# Design review: a nanobody against a Catonella flavin reductase-like protein

The target was a flavin reductase-like domain-containing protein from Catonella, possibly a single domain of it. All structures and binding effects described here, however plausible, were computed rather than measured.

Target sequence: MLHSFQTYTNDILTINPFKINEEPALLTCGEEGHVNTMTISWGGMGVIWNKDVGFVFVRGSRYTKEFLDKYDTFSVTHFAPDKATGLMLKYIGSISGRNEDKINNAKFHVSYHNGTPYIDEGRDIVIMKKLSVTKINPEDFIDPTIDERFYGDKDYHYMYIGEVIQLMSR

Starting nanobody: EVQLQASGGGLVQAGGSLRLSCAASRSSSSFLNMGWYRQAPGKQRELVASIAVTGVIDYPDSVKGRFAISRDNAENTVYLQMNSLKPEDTAVYYCNTDVFGNASFWGQGTQVTVSS

The two are predicted to dock like this:
Amino acid sequence: MLHSFQTYTNDILTINPFKINEEPALLTCGEEGHVNTMTISWGGMGVIWNKDVGFVFVRGSRYTKEFLDKYDTFSVTHFAPDKATGLMLKYIGSISGRNEDKINNAKFHVSYHNGTPYIDEGRDIVIMKKLSVTKINPEDFIDPTIDERFYGDKDYHYMYIGEVIQLMSR
Amino acid sequence: EVQLQASGGGLVQAGGSLRLSCAASRSSSSFLNMGWYRQAPGKQRELVASIAVTGVIDYPDSVKGRFAISRDNAENTVYLQMNSLKPEDTAVYYCNTDVFGNASFWGQGTQVTVSS
């Protein structure tokens, strides 16, 4: 007798990693008094080294990379889909934190979990401890169109893997 | 999937003008910054013009006053007007757009050749 697949409902899909391109998130890193955030549309979650982990991708040129290289923890803030939030995520994604206080200009507020900053207006917050960083090297592409399509300026992404140390939902 | 199509290249005499265009396959509501880069043989790809979603424009000194970028968000298109062309402007011209944070896309290039 064949068993049917069943769909779980109610709150089990508060974070869907396959939706991040359509429902972008905020990657936040720093400490009190020195916080940066950027909009991300790539990422994932999984298991490696017997730990629940998240993956984030940051180009070598981005201001956020300086923060990720300096601090031990970071957060990813996921939002309920709505139009006003989408406009603020577009704004944040269009500028560098070097140039503007974009968190305040977006009317967002920074909160902290054991010193790790996150954006308070989120629905789901993932707090992570950095475990590894790996540059995505062009010689490793099996599909050569990836380099042509995404890396014409040679500004390759770094993948940061973080252990999920706290999940918070409202 | 975002695809970019650059067009308008060709052969022109020094002092002449060309207008490049780059159309995107998706709505401009997803695009953040758009720009033009160029690459001559044996050279690194360099910025030629950029226009942010806010309307802020940037040019390197080598083209300032001669090139003008504009965008038409209704048509998902960015333009580069190139005037007073010089032989050193000869290159393959590429358009680029950013989409939601980390995502960035490059179009196929269009050849511009400026004869003396």
């Amino acid at each position: 007798m064949l068993h049917s697949f069943q769909t779980y409902t109610n709150d089990i899909l508060t974070i869907n990693p396959f939706k991040i391109n359509e429902e972008p998130a905020l990657l936040t890193c720093g400490e009190e008094g020195h916080v940066n955030t950027m909009t991300i549309s790539w990422g994932g979650m999984g298991v490696i080294w017997n730990k629940d982990v998240g993956f984030v991708f940051v180009r070598g040129s981005r201001y956020t990379k300086e923060f990720l290289d300096k601090y031990d923890t970071f957060s990813v803030t996921h939002f309920a889909p709505d139009k006003a939030t989408g406009l603020m995520l577009k704004y944040i994604g269009s500028i560098s934190g070097r140039n503007e206080d974009k968190i305040n200009n977006a009317k967002f507020h920074v909160s902290y979990h054991n010193g790790t900053p996150y954006i308070d207006e989120g629905r789901d917050i993932v707090i992570m401890k950095k475990l590894s960083v790996t540059k995505i090297n062009p010689e490793d592409f099996i599909d050569p169109t990836i380099d042509e399509r995404f890396y014409g300026d040679k500004d390759y992404h770094y993948m940061y893997i973080g252990e999920v140390i706290q999940l918070m939902s409202r | 999937e975002v695809q970019l199509q650059a067009s308008g290249g060709g052969l022109v005499q020094a002092g002449g003008s060309l207008r490049l265009s780059c159309a995107a396959s998706r709505s401009s509501s997803s695009f953040l910054n758009m720009g033009w880069y160029r690459q001559a043989p044996g050279k690194q790809r360099e910025l030629v013009a950029s226009i942010a979603v806010t309307g802020v424009i940037d040019y390197p000194d080598s083209v300032k006053g001669r090139f003008a970028i504009s965008r038409d968000n209704a048509e998902n298109t960015v333009y580069l007007q190139m005037n007073s062309l010089k032989p050193e402007d000869t290159a393959v011209y590429y358009c680029n757009t950013d989409v939601f944070g980390n995502a960035s896309f490059w179009g196929q290039g269009t050849q511009v050749t400026v004869s003396s």

Numbering is sequential along each chain and follows no antibody scheme.

In the starting model, the nanobody's CDR3 loop lay against target Ser41, Trp42, Arg59, Arg62 and His157, while CDR1 met the target helix carrying Lys90 and Ser94. Framework residues Glu1, Val2, Arg45 and Trp106 contacted the target stretch from Arg149 to Asp153. Each trial altered the template, meaning the best design up to that point.

## CDR1 and the center of CDR3

Trial 1 made p.Ser28Ala in CDR1, where the serine grazed target Lys90. The substitution was predicted to be neutral for affinity, and the template stayed. Alanine found no stable contact, suggesting that the hydroxyl had contributed little.

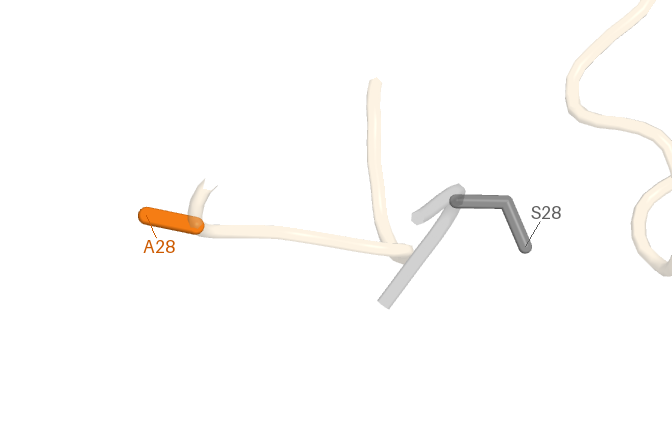
The p.Ser28Ala swap, with the old binder overlaid on the new pose, the old side chain gray and the new one orange; target residues, blue in close-ups, are too distant to appear. In every panel, a dashed line is a polar contact in that particular model; the text follows the consensus of the predictions, so the two can differ.

Trial 2 made p.Asn102Asp/p.Ala103Gln in CDR3. Asn102 had hydrogen-bonded to target Phe57, Arg59 and His157, and Ala103 had rested against target Trp42. My guess from the models was that the pair greatly strengthened binding, and both swaps entered the template. Asp102 formed a salt bridge with target Arg62 and hydrogen bonds with His157 and the Arg59 backbone. Gln103 kept the Trp42 contact and hydrogen-bonded to target Asn21 and Ser41. Both charge pairing and added polar contacts could have helped, but this trial did not separate them.

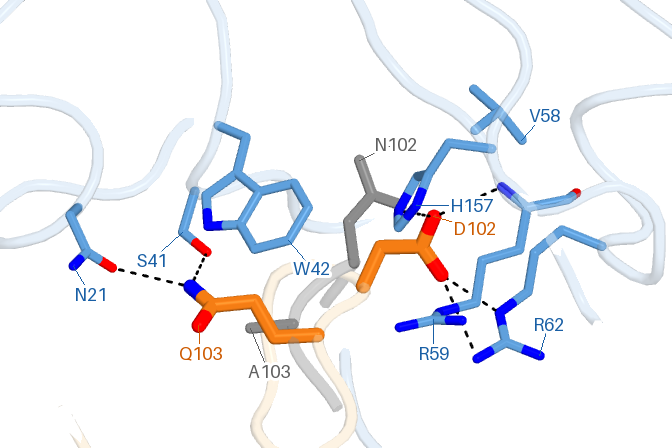
The p.Asn102Asp/p.Ala103Gln swaps with target Asn21, Ser41, Trp42, Arg59, Arg62 and His157.

Trial 3 introduced p.Leu32Asn in CDR1, where leucine lay against target Lys90 and Ser94. The modeled complex suggested looser binding than the template's, so leucine stayed. Asparagine touched only Lys90, and its polar amide probably covered the helix surface less well.

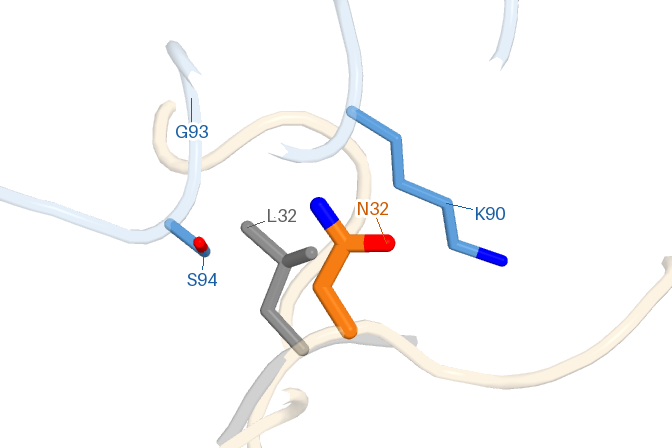
The p.Leu32Asn swap beside target Lys90, Gly93 and Ser94.

## The loops facing target Arg59 and Lys90

Trial 4 placed p.Ser104Asp in CDR3, where serine lightly contacted target Arg59, Arg149 and Phe150. The substitution sharply reduced predicted affinity and was dropped. No reliable pose emerged, so contacts could not explain the result, although repulsion from nearby target Asp153 was one possibility.

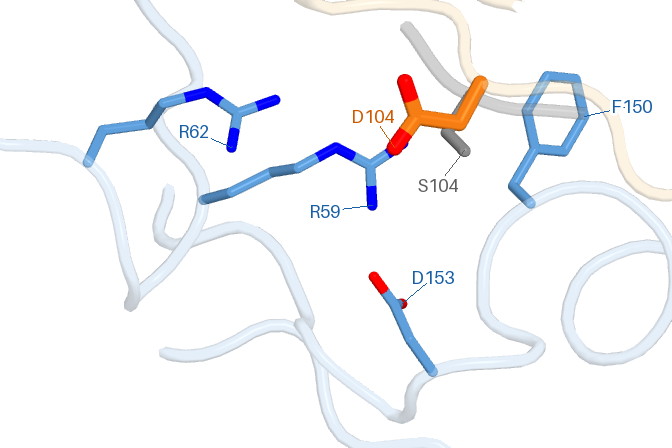
The p.Ser104Asp swap with target Arg59, Arg62, Phe150 and Asp153.

Trial 5 combined p.Ser29Thr/p.Ser30Ala in CDR1. Ser29 had a backbone hydrogen bond to target Lys90, while Ser30 had no lasting contact. I read the prediction as much weaker binding, and both serines stayed. The variant could not be placed with confidence, and neither swap could be blamed individually.

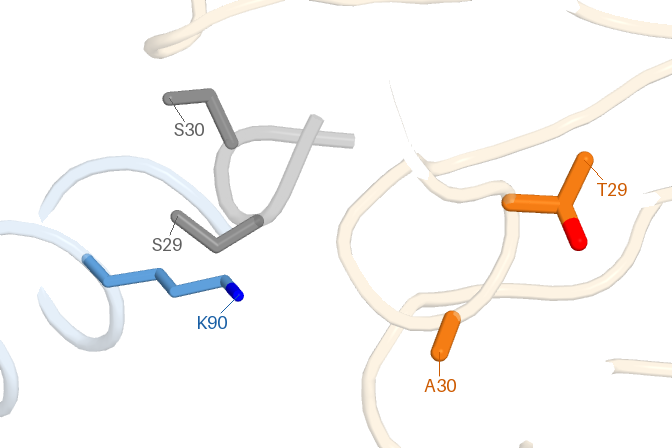
The p.Ser29Thr/p.Ser30Ala variant overlaid on the template's pose, near target Lys90.

Trial 6 made p.Asp102Glu, lengthening the CDR3 acid that contacted target Met38, Arg59, Arg62 and His157. The model indicated far looser binding, and aspartate was kept. Glutamate lay against target Met38 and Ile40 but lost the Arg62 salt bridge and the hydrogen bond to Arg59's backbone. Since the charge was unchanged, the extra methylene probably put the carboxylate out of position.

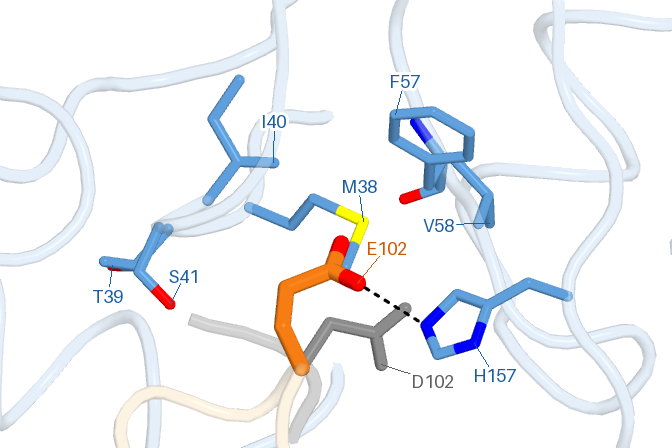
The p.Asp102Glu swap among target Met38, Ile40, Ser41, Phe57 and His157.

Trial 7 tested p.Ser29Leu, at the CDR1 serine whose backbone bonded to target Lys90. The substitution was predicted to reduce affinity greatly and was not kept. Leucine made no steady contact. Binder Phe31 and Asn33 gained contacts, but Trp106 lost its hold on target Arg149, suggesting that the bulkier residue shifted how the nanobody sat.

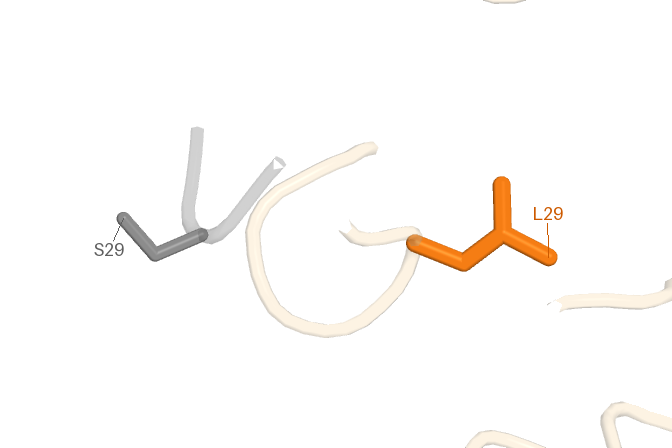
The p.Ser29Leu swap, with the old binder overlaid on the new pose and no target residue near enough to draw.

Trial 8 paired p.Leu32Tyr/p.Gly101Pro. Leu32 in CDR1 had touched target Lys90 and Ser94, and Gly101 in CDR3 had made backbone hydrogen bonds to target Ser41. My expectation from the computation was much weaker binding, and the template stood. No dependable pose was found. Proline lacks a backbone NH and restricts loop shape, while tyrosine adds bulk, so either could have been responsible.

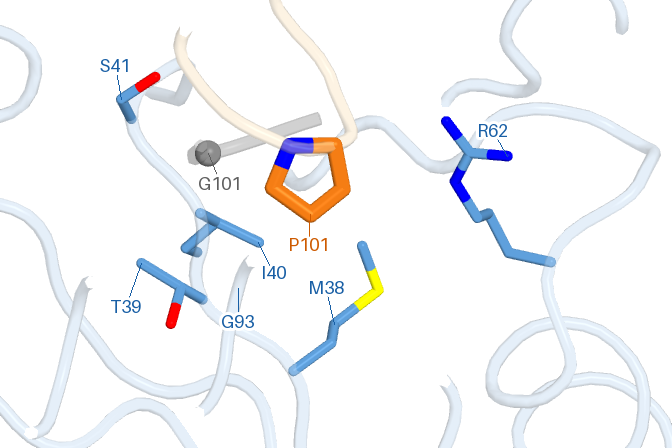
The p.Gly101Pro swap, with the variant overlaid on the template's pose, near target Met38, Thr39, Ser41 and Arg62.

Trial 9 made p.Ser104Lys, at the CDR3 serine that brushed target Arg59, Arg149 and Phe150. The modeled complex suggested essentially unchanged binding, so serine remained. Lysine formed salt bridges with target Asp153 and Asp155 but also pressed against the like-charged Arg59. Attraction and repulsion may have canceled in this mixed patch, where neither charge had brought a gain.

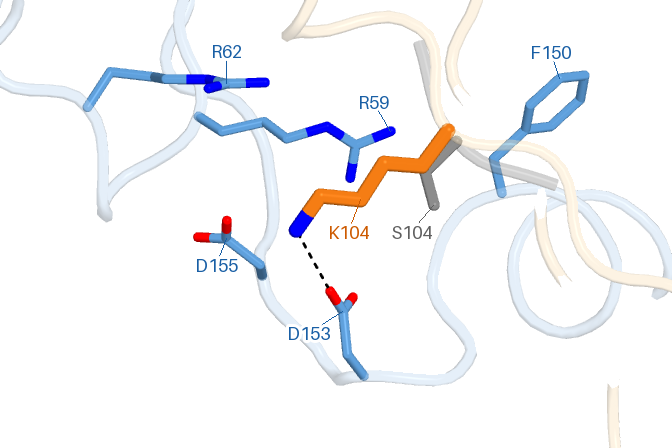
The p.Ser104Lys swap with target Arg59, Asp153 and Asp155.

## CDR3 against target Thr39, Trp42 and Phe150

Trial 10 introduced p.Phe100Leu, replacing a ring that contacted target Pro24, Thr39, Lys90 and Gly93. The substitution enhanced predicted affinity and joined the template. Leucine gave up Pro24, kept the other contacts and made a backbone hydrogen bond to target Ser41. Binder Asp102 exchanged a backbone hydrogen bond to target Arg59 for a salt bridge. A smaller hydrophobic side chain may have let the loop settle better.

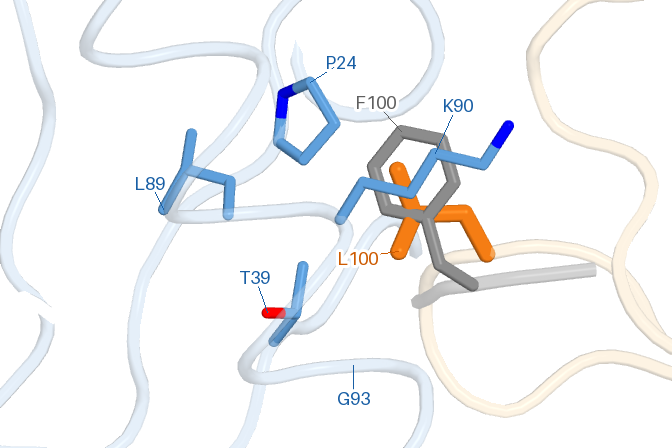
The p.Phe100Leu swap among target Pro24, Thr39, Leu89, Lys90 and Gly93.

Trial 11 made p.Leu100Thr, where leucine nestled against target Thr39, Lys90 and Gly93. My guess from the model was that binding weakened greatly, and leucine was retained. Threonine kept the backbone bond to target Ser41 but lost all that packing, probably because it was too short and polar to fill the space.

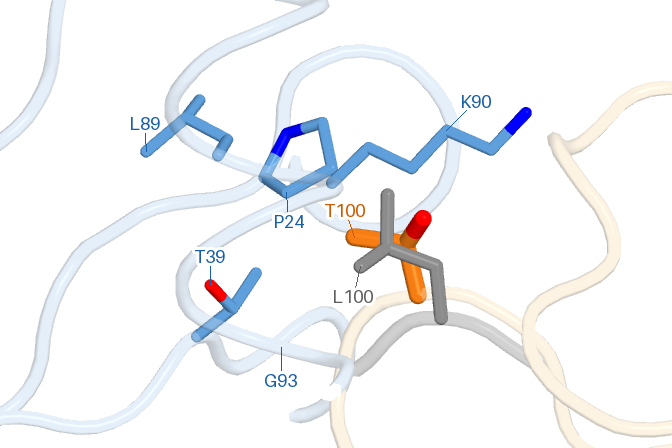
The p.Leu100Thr swap among target Pro24, Thr39, Leu89, Lys90 and Gly93.

Trial 12 tested p.Gln103Phe, where glutamine hydrogen-bonded to target Ser41 and leaned on Trp42. Modeling pointed to far looser binding, so glutamine stayed. There was no trustworthy pose to explain this, though a phenyl ring could not have supplied the amide's hydrogen bond and may have been too bulky.

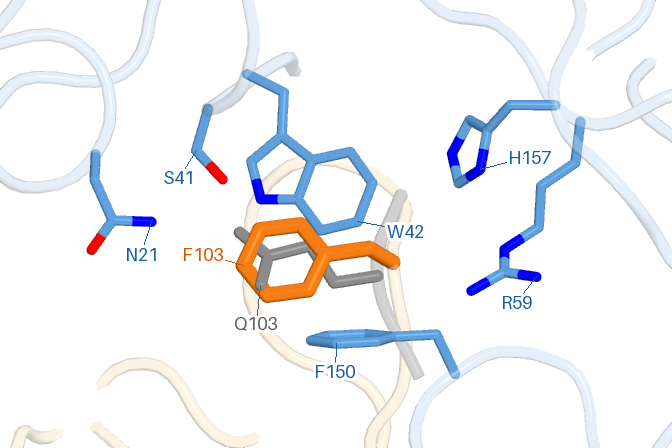
The p.Gln103Phe swap with target Asn21, Ser41, Trp42 and Phe150.

Trial 13 made p.Phe105Leu, at a ring resting on target Phe150. The substitution was predicted to enhance affinity and was carried forward. Leucine only skimmed target Arg149 and Phe150, while binder Gly101 and Asp102 lost hydrogen bonding to target Ser41 and His157, respectively, though not all of it. The contacts did not explain the gain.

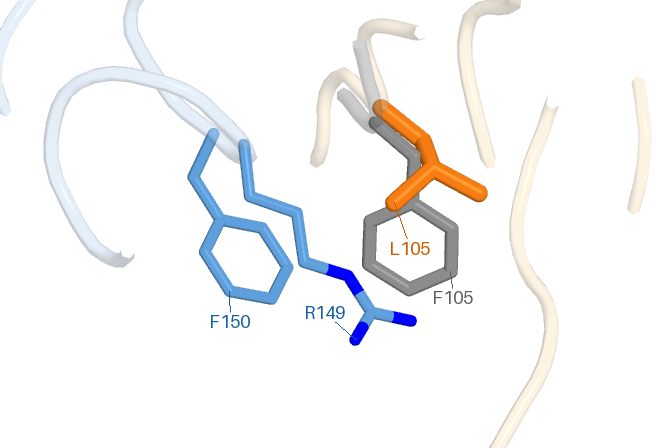
The p.Phe105Leu swap beside target Arg149 and Phe150.

## The target's arginine patch and neighboring helix

Trial 14 reversed a CDR3 charge with p.Asp102Arg, where aspartate formed salt bridges with target Arg59 and Arg62. I took the prediction to mean much weaker binding, and aspartate stayed. Arginine reached target Gly93 and the Ile95 backbone, but sat near the target's positive Arg62 and Lys102. Trading salt bridges for repulsion was the likely cost.

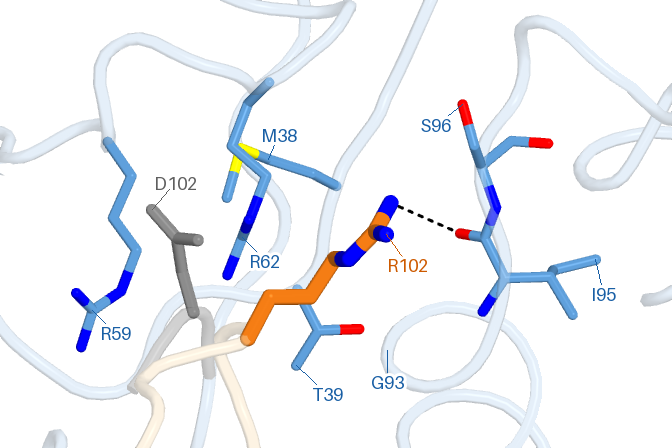
The p.Asp102Arg swap with target Arg59, Arg62, Gly93 and Ile95.

Trial 15 introduced p.Leu32Pro, at the CDR1 leucine touching target Lys90 and Ser94. The modeled complex suggested far looser binding, and the swap was dropped. Proline touched only Ser94, and binder Ser29 lost its backbone bond to Lys90. As with asparagine, coverage of the helix shrank, and proline may also have distorted the loop.

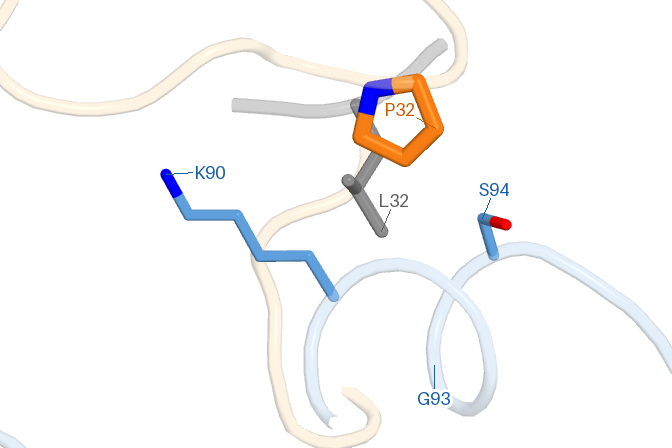
The p.Leu32Pro swap beside target Lys90, Gly93 and Ser94.

Trial 16 applied p.Ser29Leu to the updated template, in which Ser29 still bonded through its backbone to target Lys90. The substitution again cut predicted affinity sharply and was rejected. Leucine found no stable partner, binder Leu32 lost its helix contacts, and Asp102 lost its salt bridge to target Arg59. Contacts gained by binder Asn33, Leu100 and Gly101 apparently did not compensate.

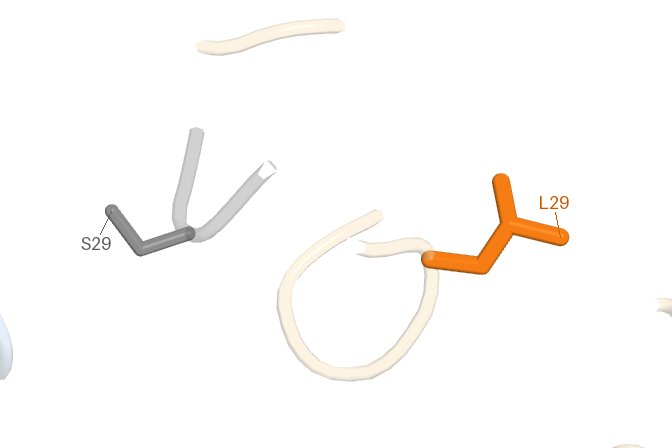
The p.Ser29Leu swap, with the old binder superposed on the new pose and no target residue within drawing range.

## The whole interface

The best design, from trial 13, carried p.Phe100Leu/p.Asn102Asp/p.Ala103Gln/p.Phe105Leu. It was predicted to bind far better than the starting design, and its interface was modeled with confidence.

Final sequence: EVQLQASGGGLVQAGGSLRLSCAASRSSSSFLNMGWYRQAPGKQRELVASIAVTGVIDYPDSVKGRFAISRDNAENTVYLQMNSLKPEDTAVYYCNTDVLGDQSLWGQGTQVTVSS

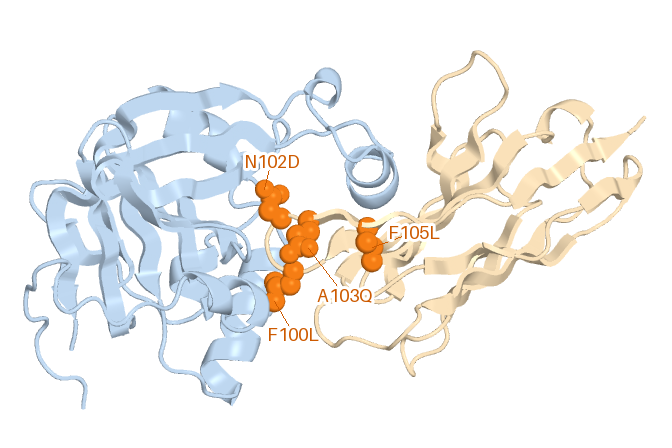
The final complex, with the target pale blue, the binder pale orange and side chains differing from the start shown as orange spheres.

The predictions favored an interface centered on binder positions 100 to 103. Position 100 suited a medium-sized hydrophobic residue against target Thr39 and Lys90, beside Gly101 and its backbone bond to target Ser41. Position 102 called for a short acid facing target Arg59 and Arg62, and position 103 suited a glutamine reaching target Ser41 and Trp42. Leucine was preferred to phenylalanine at 105, for unclear reasons. In CDR1, Ser29 and Leu32 held the target helix. Framework Glu1, Val2, Arg45 and Trp106 kept their contacts around target Arg149 to Asp153 but were never varied.

The predictions disfavored glutamate or arginine at binder position 102, threonine at 100, phenylalanine at 103, aspartate at 104, leucine at 29, and asparagine or proline at 32.